The starting design was an antibody Fv set against a PIN domain-containing protein from the TACK group. CDR-H3 reached in among the target's helices, while the other heavy-chain loops, CDR-L1 and CDR-L3 met mostly loop residues.

Target: MLLESDVFIAYMKKEDWLKKVATAIIDAVEKGRLRPVQASTEVFHELYYVFSDYAPLQTIMANEAKIATIKNLNYIAPEYITYLTALSIMDTYGITSIFDAIYAATALSANVPDHTIISTDEKYDFIKGLKRIDPQKLKI

Starting Fv: VH: QVQLKESGPGLVQPSQTLSLTCTVSGFSLSDYRVNWVRQATGRGLEWMGGVLLDGSAAYNSALKSRLTITRDTSKSQVFLKMHSLQSEDTATYYCARDIPPDRRYKSGADAWGQGTTVTVSS VL: DIQMTQSPASLSASLGETVTIECRASEDIYNKLAWYQQKPGKSPQLLIYNADSLETGVPSRFSGSGSGTQYSLKINSLQSEDVASYFCQHLKGLVRTFGGGTKLELK

Folding the sequences together gives this model.
């Protein structure tokens, strides 16, 4: 299953509405209670865009370094076919975020055999072949 | 019910230090930037500085040498201290919060306090 | 700091007219621009975020446009409640800057 950026955004905040859930998921990943769990390397790019107007670069670097060291979390780097698949998803389903489309394309790849994404975004429910689990409903 | 309210002295003397408090409710200071903005009578808005998500501050370069902005998240308060007041520091002082960081990538100050008027007079 | 140049400084128009207010940034701000309305004796209120998106409750006669360094606020079919001062602000990075403002009056 693939963790989407909303889990990491909530994990990086102190008092987000999803914070407790995101922290519990990351803890379960690190302790091996939730496996296999992966994320896209594009999460680091999106986290920069989300926080660049709100925190100094050194703070963003420190927080992304913490995310990079989450034990038992495997990162998938997009290949050029991932980007082309993402554009096809955007066109077919009217998705306007390139990041959302990259996460969907990654979750549909052979690198994520269960084709499952962990996200609060209901837009993934409409993508053929993709299963979405709400982080709040994930059993850990 | 998001609210911001500025408080502090209405009258101060030249060369003194201004101390203002912004008390917020309905949101967490840990998740929002809060800025100080001032407006002299009949003039435009001047961004003074703001507290960032990590508790550090960013400042208008023209005011940086005499301005300190801090927060106390447990009290829901943001503070402004400005030394060496001069008559041109006479203004209405506002605190305002920015739209929080999220995946929508929105930008703008979506809630403002009523402002507090500060007069610098000998 | 990024400089914001706003024009005109003042503007008089009649009811029902269309008015345009301009804002120029000293560098590309990537649509990280807000427009505010300030009525006499009141605090500023957000009208437009992200250069072209209306804040909740803002009438559709307001619109924003632009990209890069050039941005505009348009008010179609001017109404009496639109008498106010208008400000642009960039929100790129940690340091912010307002434009000089535009005072809008009825003829």
């Amino acid at each position: 299953m693939l963790l989407e950026s909303d889990v990491f955004i909530a994990y990086m905040k102190k008092e987000d509405w999803l914070k407790k859930v995101a922290t519990a998921i990351i803890d379960a990943v690190e302790k091996g209670r939730l496996r296999p769990v992966q994320a896209s390397t594009e999460v680091f790019h999106e986290l920069y865009y989300v926080f660049s107007d709100y925190a100094p670069l050194q703070t963003i670097m420190a927080n992304e370094a913490k995310i990079a060291t989450i034990k038992n979390l495997n990162y998938i780097a997009p290949e050029y076919i991932t980007y082309l698949t993402a554009l096809s998803i955007m066109d077919t389903y009217g998705i306007t975020s390139i990041f959302d489309a990259i996460y969907a394309a990654t979750a549909l790849s052979a690198n994520v055999p269960d084709h499952t994404i962990i996200s609060t975004d209901e837009k993934y429910d409409f993508i053929k072949g993709l299963k979405r689990i709400d982080p709040q409903k994930l059993k850990i | 019910q998001v609210q911001l309210k500025e408080s502090g002295p209405g009258l101060v003397q030249p060369s003194q230090t201004l101390s203002l408090t912004c008390t917020v409710s309905g949101f967490s200071l840990s998740d929002y930037r809060v800025n100080w903005v001032r407006q002299a009578t009949g003039r435009g808005l001047e961004w003074m500085g703001g507290v960032l998500l990590d508790g550090s501050a960013a400042y208008n370069s023209a005011l940086k040498s005499r301005l300190t902005i801090t927060r106390d998240t447990s009290k829901s308060q943001v503070f402004l201290k400005m030394h060496s007041l001069q008559s041109e520091d006479t203004a209405t002082y506002y605190c305002a919060r920015d739209i929080p960081p999220d995946r929508r990538y929105k930008s703008g100050a979506d809630a403002w306090g009523q402002g507090t008027t500060v007069t610098v007079s000998s | 700091d990024i400089q914001m140049t706003q024009s005109p400084a003042s503007l008089s128009a009649s009811l029902g007219e269309t008015v345009t207010i301009e804002c120029r940034a000293s560098e590309d701000i990537y649509n990280k621009l807000a427009w505010y309305q300030q009525k006499p004796g009141k605090s500023p209120q957000l009208l437009i975020y992200n250069a072209d998106s209306l804040e909740t409750g803002v009438p559709s006669r307001f619109s924003g446009s632009g990209s890069g360094t050039q941005y505009s606020l348009k008010i179609n079919s001017l109404q009496s409640e639109d008498v106010a001062s208008y400000f642009c602000q960039h929100l790129k990075g940690l340091v912010r800057t307002f434009g000089g403002g535009t005072k809008l009056e009825l003829k």

All structures and outcomes here were computed, and none was confirmed by experiment. Binder residues carry H: or L: for the heavy or light chain, and target residues have no prefix. Numbering is sequential along each chain.

H:Arg103 formed salt bridges with an acidic cluster of Glu4, Glu46, Asp100 and Asp121. Nearby, H:Pro101 and H:Leu53 covered a hydrophobic patch of Val50, Phe51 and Tyr54. Both chains hydrogen-bonded to the loop running from Asp53 to Pro56, and CDR-H1 rested against Lys14 and Glu15. Each design was built on and compared with the best so far, called the baseline.

The first substitution, H:L52V, left the ranking about where it was. In CDR-H2, leucine had rested against Pro56, and valine did the same. A shorter aliphatic side chain apparently sufficed to meet the proline ring, but the baseline kept leucine.

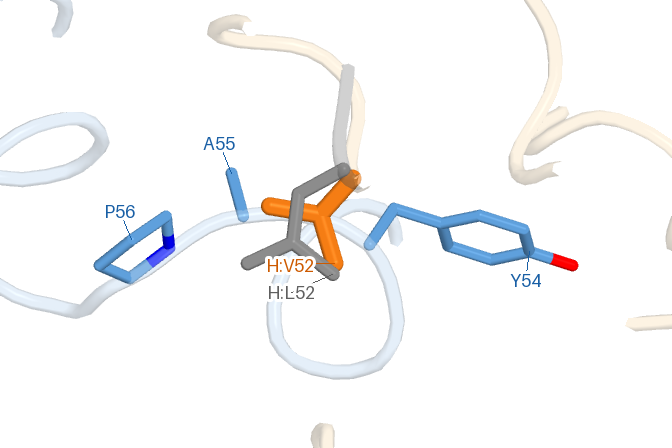
H:L52V near Tyr54, Ala55 and Pro56, with the old side chain in gray, the new one in orange and target residues in blue. The close-ups each come from a single predicted structure, whose polar contacts are dashed; the discussion ignores those that don't recur across predictions.

Next door, H:L53D ranked lower. Leucine had lain against Phe51 and Tyr54 and shared a backbone hydrogen bond with Tyr54, whereas aspartate only grazed the loop. CDR-H1 also traded some packing against Lys14 and Glu15 for hydrogen bonds to Tyr54. A carboxylate, which is costly to strip of water, was probably a poor cover for aromatic rings.

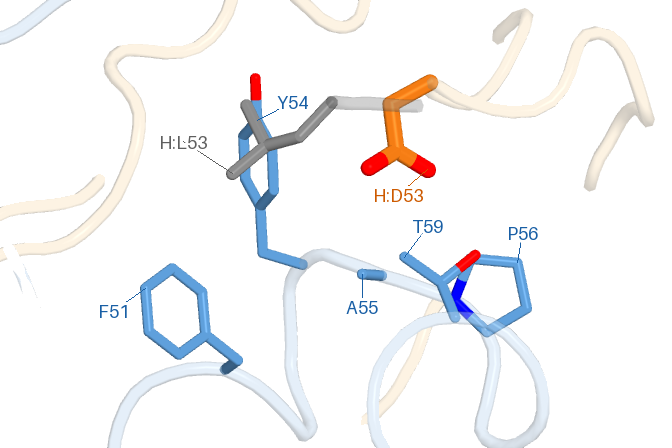
H:L53D with Phe51, Tyr54, Pro56 and Thr59.

H:D54L was disfavored by the calculation. Aspartate had touched both Pro56 and Thr59 and hydrogen-bonded to the threonine, while leucine kept only the packing against Thr59. The lost proline contact or the loss of polarity at this spot may have been responsible.

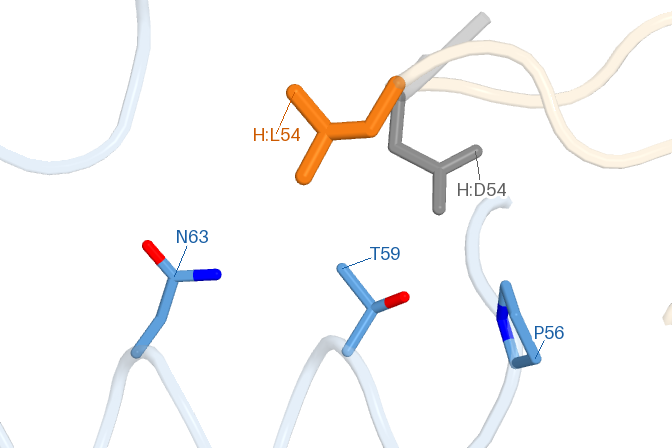
H:D54L beside Pro56, Thr59 and Asn63.

Combining H:S30D with H:P100A made no appreciable difference to the ranking. Aspartate preserved serine's contact with Lys14 and added a salt bridge to it, while H:100 stayed at the fringe of Tyr54 as either residue. Surface ion pairs compete with water, which could explain why the new one brought no evident gain.

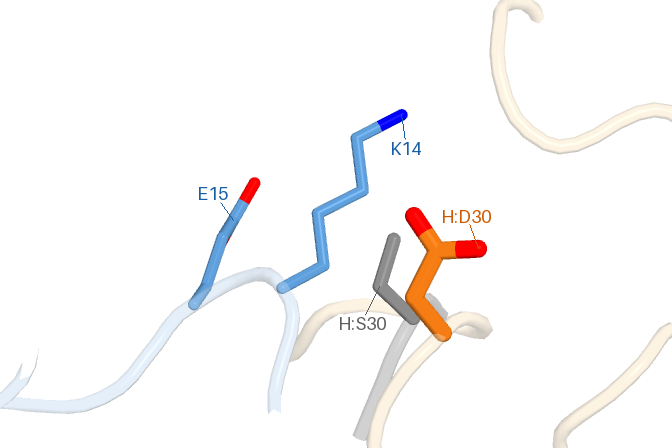
H:S30D alongside Lys14 and Glu15.

The design with H:P101L and H:Y105S ranked level with the baseline. Leucine retained proline's backbone hydrogen bond to Lys13 and its contacts with the hydrophobic patch, and also leaned on Lys13. Serine gave up tyrosine's hydrogen bond to Glu46 and most of its contact with Tyr49 and Val50. Elsewhere, H:Arg104 paired with Asp121 but approached the like-charged Lys123. Gains and losses may have cancelled.

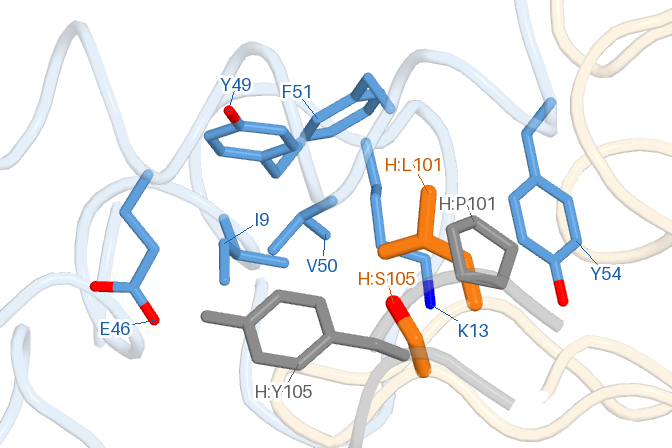
H:P101L and H:Y105S among Lys13, Glu46, Tyr49, Val50, Phe51 and Tyr54.

In CDR-L3, L:K92S was neutral in the calculation. Lysine had only skimmed Asp53, without forming a salt bridge, and serine was similarly peripheral. Removing the charge therefore broke no direct interaction of note.

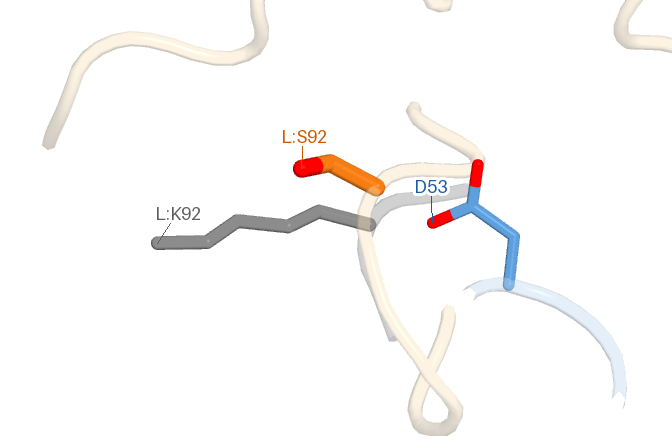
L:K92S near Asp53.

H:S30V together with H:K106R ranked higher and became the baseline. Serine at H:30 had contacted Lys14, and valine reached both Lys14 and Glu15, plausibly fitting against the aliphatic portions of those charged residues. At H:106, arginine kept lysine's backbone hydrogen bond to Tyr54, while L:Leu94 lost its contact with Pro56. The wider CDR-H1 packing offered one explanation, but neither substitution was tested alone.

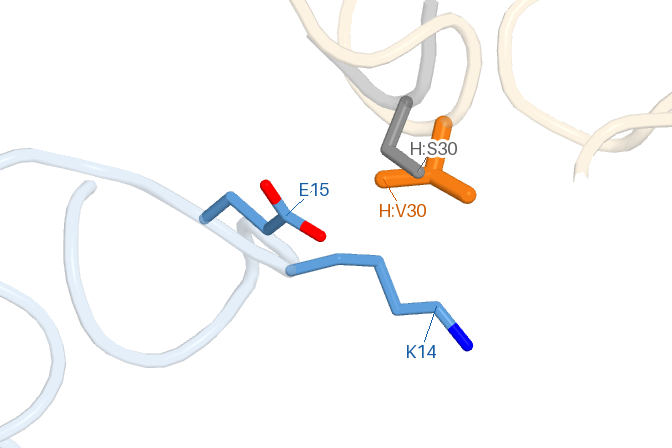
H:S30V with Lys14 and Glu15.

H:R33K plus H:D102T was strongly disfavored. H:Arg33 had hydrogen-bonded to the Asp53 backbone and lain against Tyr54, and lysine, which lacks the flat guanidinium group, did neither. H:102 hardly met Val50 before or after, but its neighbor H:Arg103 lost the hydrogen bond to Ser5 and the salt bridge to Glu46. Two parts of the interface had thus been disturbed, and the cost could not be divided between the substitutions.

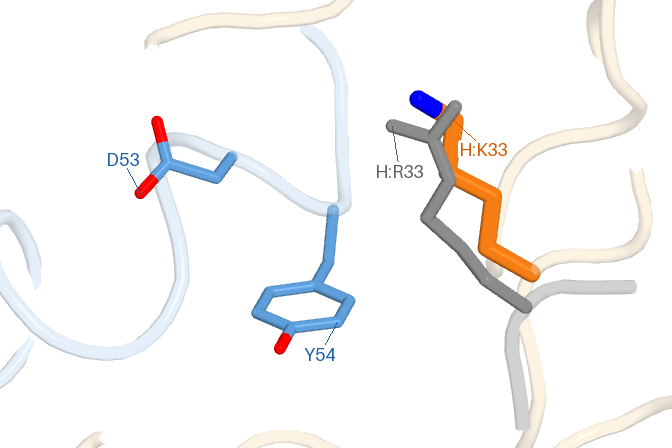
H:R33K next to Asp53 and Tyr54.

H:D102R with L:G93S was predicted to impair binding. The new arginine made little contact itself, and serine lost glycine's backbone hydrogen bond to Asp53. Within CDR-H3, H:Arg104 gained salt bridges to Asp100 and Asp121, while H:Arg103 and H:Tyr105 both let go of Glu46. Both designs that replaced H:Asp102 lost the Glu46 salt bridge, suggesting that this aspartate helped position the loop, although each carried a second substitution.

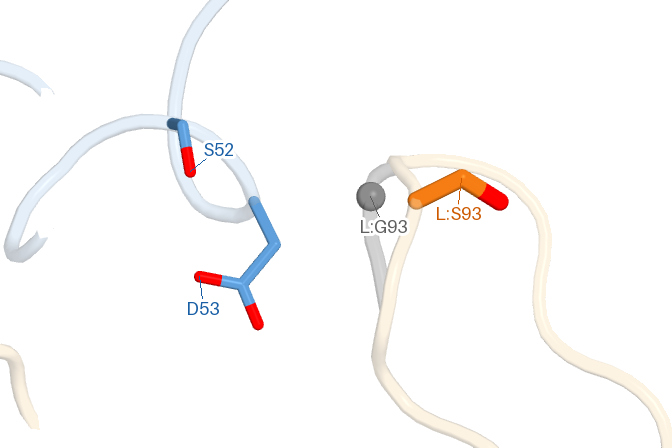
L:G93S beside Ser52 and Asp53.

With L:L91H, the ranking was essentially unchanged. Leucine and histidine each made only glancing contact with Asp53, so the polar ring seemed to find no partner on the target.

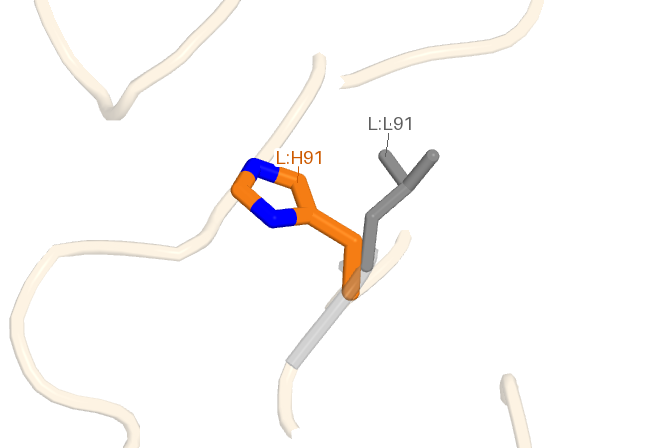
L:L91H, with no target residue close enough to be drawn.

The calculation favored H:I99F combined with L:K92Y, and both were carried forward. Phenylalanine made the same backbone hydrogen bond to Tyr54 as isoleucine, and tyrosine remained as marginal to Asp53 as lysine had been. The contacts did not explain the gain or reveal which aromatic residue mattered.

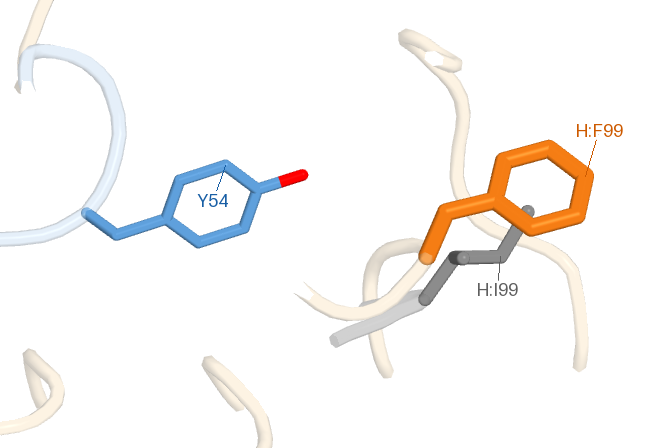
H:I99F near Tyr54.

H:R103K was predicted to improve binding and joined the baseline. At this stage, arginine had salt bridges to Glu4, Glu46 and Asp100, a hydrogen bond to Ser5, and packing against Ser5, Asp6 and Ile9. Lysine preserved everything except the packing against Ser5. As the only substitution, it earned the credit, though it added no new contact. Its compact ammonium group may have fitted among the carboxylates more comfortably than the broad guanidinium.

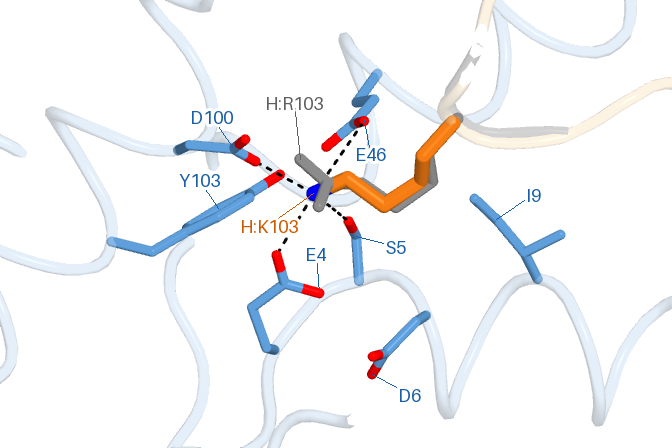
H:R103K amid the target's Glu4, Ser5, Asp6, Ile9, Glu46 and Asp100.

H:D31N ranked about the same as this baseline. Aspartate had sat against Glu15, putting two negative charges close together. Asparagine kept the contact, removed the like-charge pairing and hydrogen-bonded to the Glu15 backbone. The tidier chemistry brought no computed advantage, so aspartate stayed.

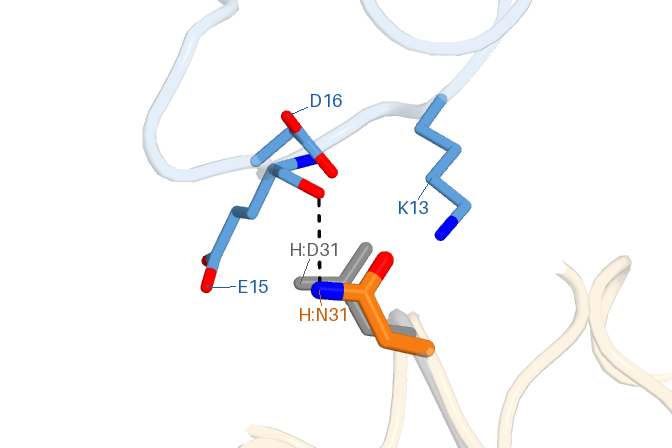
H:D31N with Lys13, Glu15 and Asp16.

H:S56E was neither favored nor disfavored. Serine and glutamate both lay at the edge of Pro56, and although H:Leu52 picked up a contact with Tyr54, the added carboxylate engaged nothing on the target.

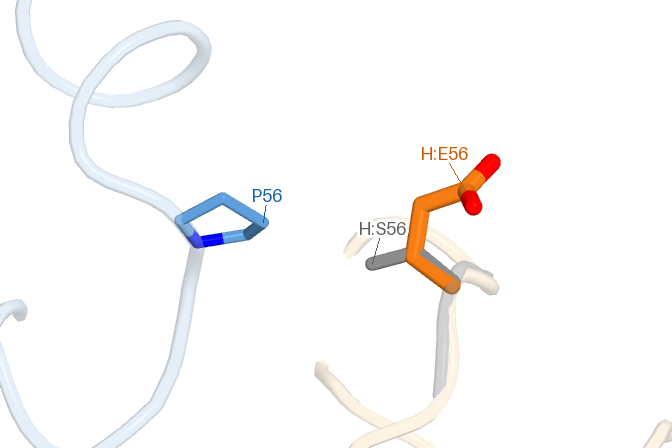
H:S56E near the target's Pro56.

The design carrying H:L52S and H:F99E ranked lower. Serine lost the packing against Pro56 that both leucine and valine had supplied. Glutamate maintained the backbone hydrogen bond from H:99 to Tyr54, but H:Arg33 no longer lay against that tyrosine. L:Leu94 regained Pro56 without rescuing the design. Reduced hydrophobic contact at H:52, a new charge near Tyr54, or both could have accounted for the drop.

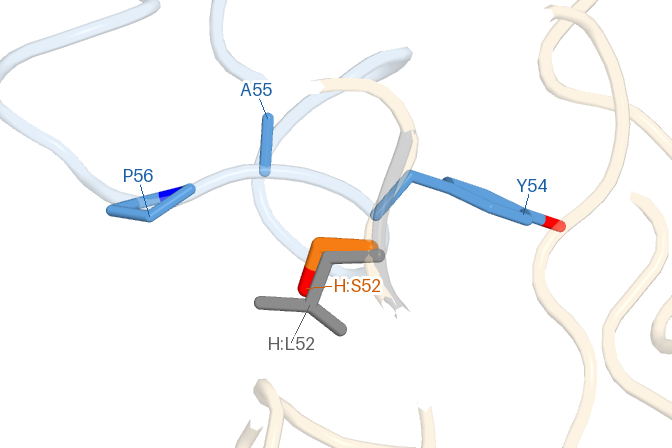
H:L52S beside Tyr54, Ala55 and Pro56.

H:D54E paired with L:G93P left predicted binding about the same. Glutamate held on to Pro56 but lost Thr59, which suggested that the threonine hydrogen bond was dispensable here. Proline lost glycine's backbone hydrogen bond to Asp53, and that aspartate changed partners. Its salt bridge to L:Lys32 gave way to bridges with H:Arg33 and L:Arg96 and a hydrogen bond from the L:Leu94 backbone, perhaps compensating for the losses.

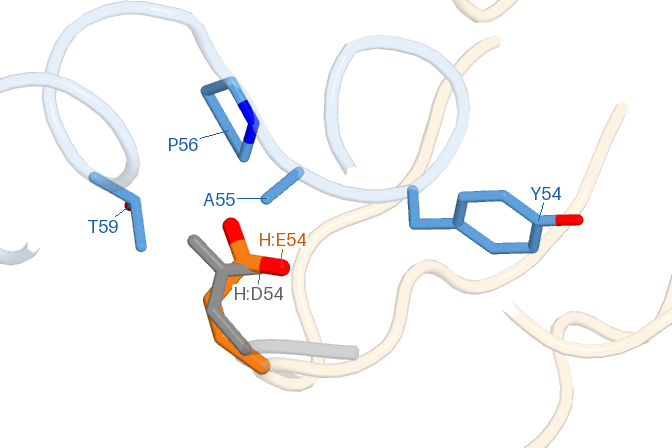
H:D54E with Tyr54, Ala55, Pro56 and Thr59.

H:P101W with H:K103Y ranked far lower. Tryptophan kept proline's contacts and extended its packing to Ile9, Met12 and Lys13. Tyrosine, however, lost lysine's salt bridges to Glu4, Glu46 and Asp100 and its hydrogen bond to Ser5. Leaving the acidic cluster without its cation was the likeliest cause, but tryptophan's bulk may have contributed, since H:Leu52 also parted from Pro56 and H:Leu53 from Phe51.

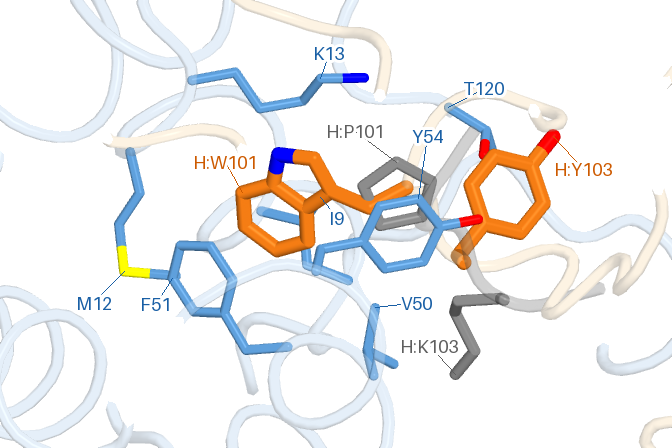
H:P101W and H:K103Y among Ile9, Met12, Lys13, Val50, Phe51, Tyr54 and Thr120.

The best design overall was the one that emerged from H:R103K, which also carried H:S30V, H:K106R, H:I99F and L:K92Y. It ranked far higher than the starting design, and its interface was predicted with confidence.

Final Fv: VH: QVQLKESGPGLVQPSQTLSLTCTVSGFSLVDYRVNWVRQATGRGLEWMGGVLLDGSAAYNSALKSRLTITRDTSKSQVFLKMHSLQSEDTATYYCARDFPPDKRYRSGADAWGQGTTVTVSS VL: DIQMTQSPASLSASLGETVTIECRASEDIYNKLAWYQQKPGKSPQLLIYNADSLETGVPSRFSGSGSGTQYSLKINSLQSEDVASYFCQHLYGLVRTFGGGTKLELK

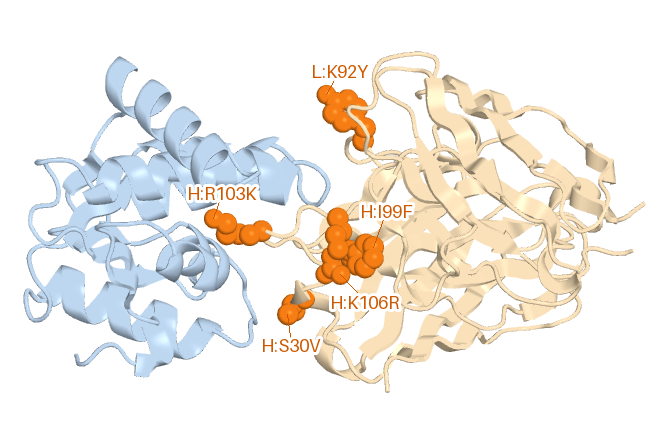
The whole final complex, with the target in pale blue, the binder in pale orange and side chains that differ from the start as orange spheres.

Taken together, the predictions favored a cation at H:103 facing Glu4, Glu46 and Asp100, with lysine preferred to arginine. They also favored nonpolar cover for the hydrophobic patch and Pro56, supplied by proline at H:101, leucine at H:53 and leucine or valine at H:52. Around Asp53 and Tyr54, the preferred arrangement used H:Arg33 supported by L:Lys32, L:Leu94 and L:Arg96, with an acidic residue at H:54 against Pro56. Valine at H:30 with arginine at H:106, and aromatics at H:99 and L:92, were favored as pairs, with their individual contributions unresolved.

The calculations argued against aspartate at H:53 and leucine at H:54. On the less direct evidence of paired substitutions, they also discouraged removing the charge at H:103, replacing H:Arg33 or H:Asp102, and making H:52 and H:99 polar. New polar contacts with Lys14 and Glu15 earned no clear predicted benefit, so the modelled priority was to keep the acidic cluster paired and the surface around Tyr54 covered.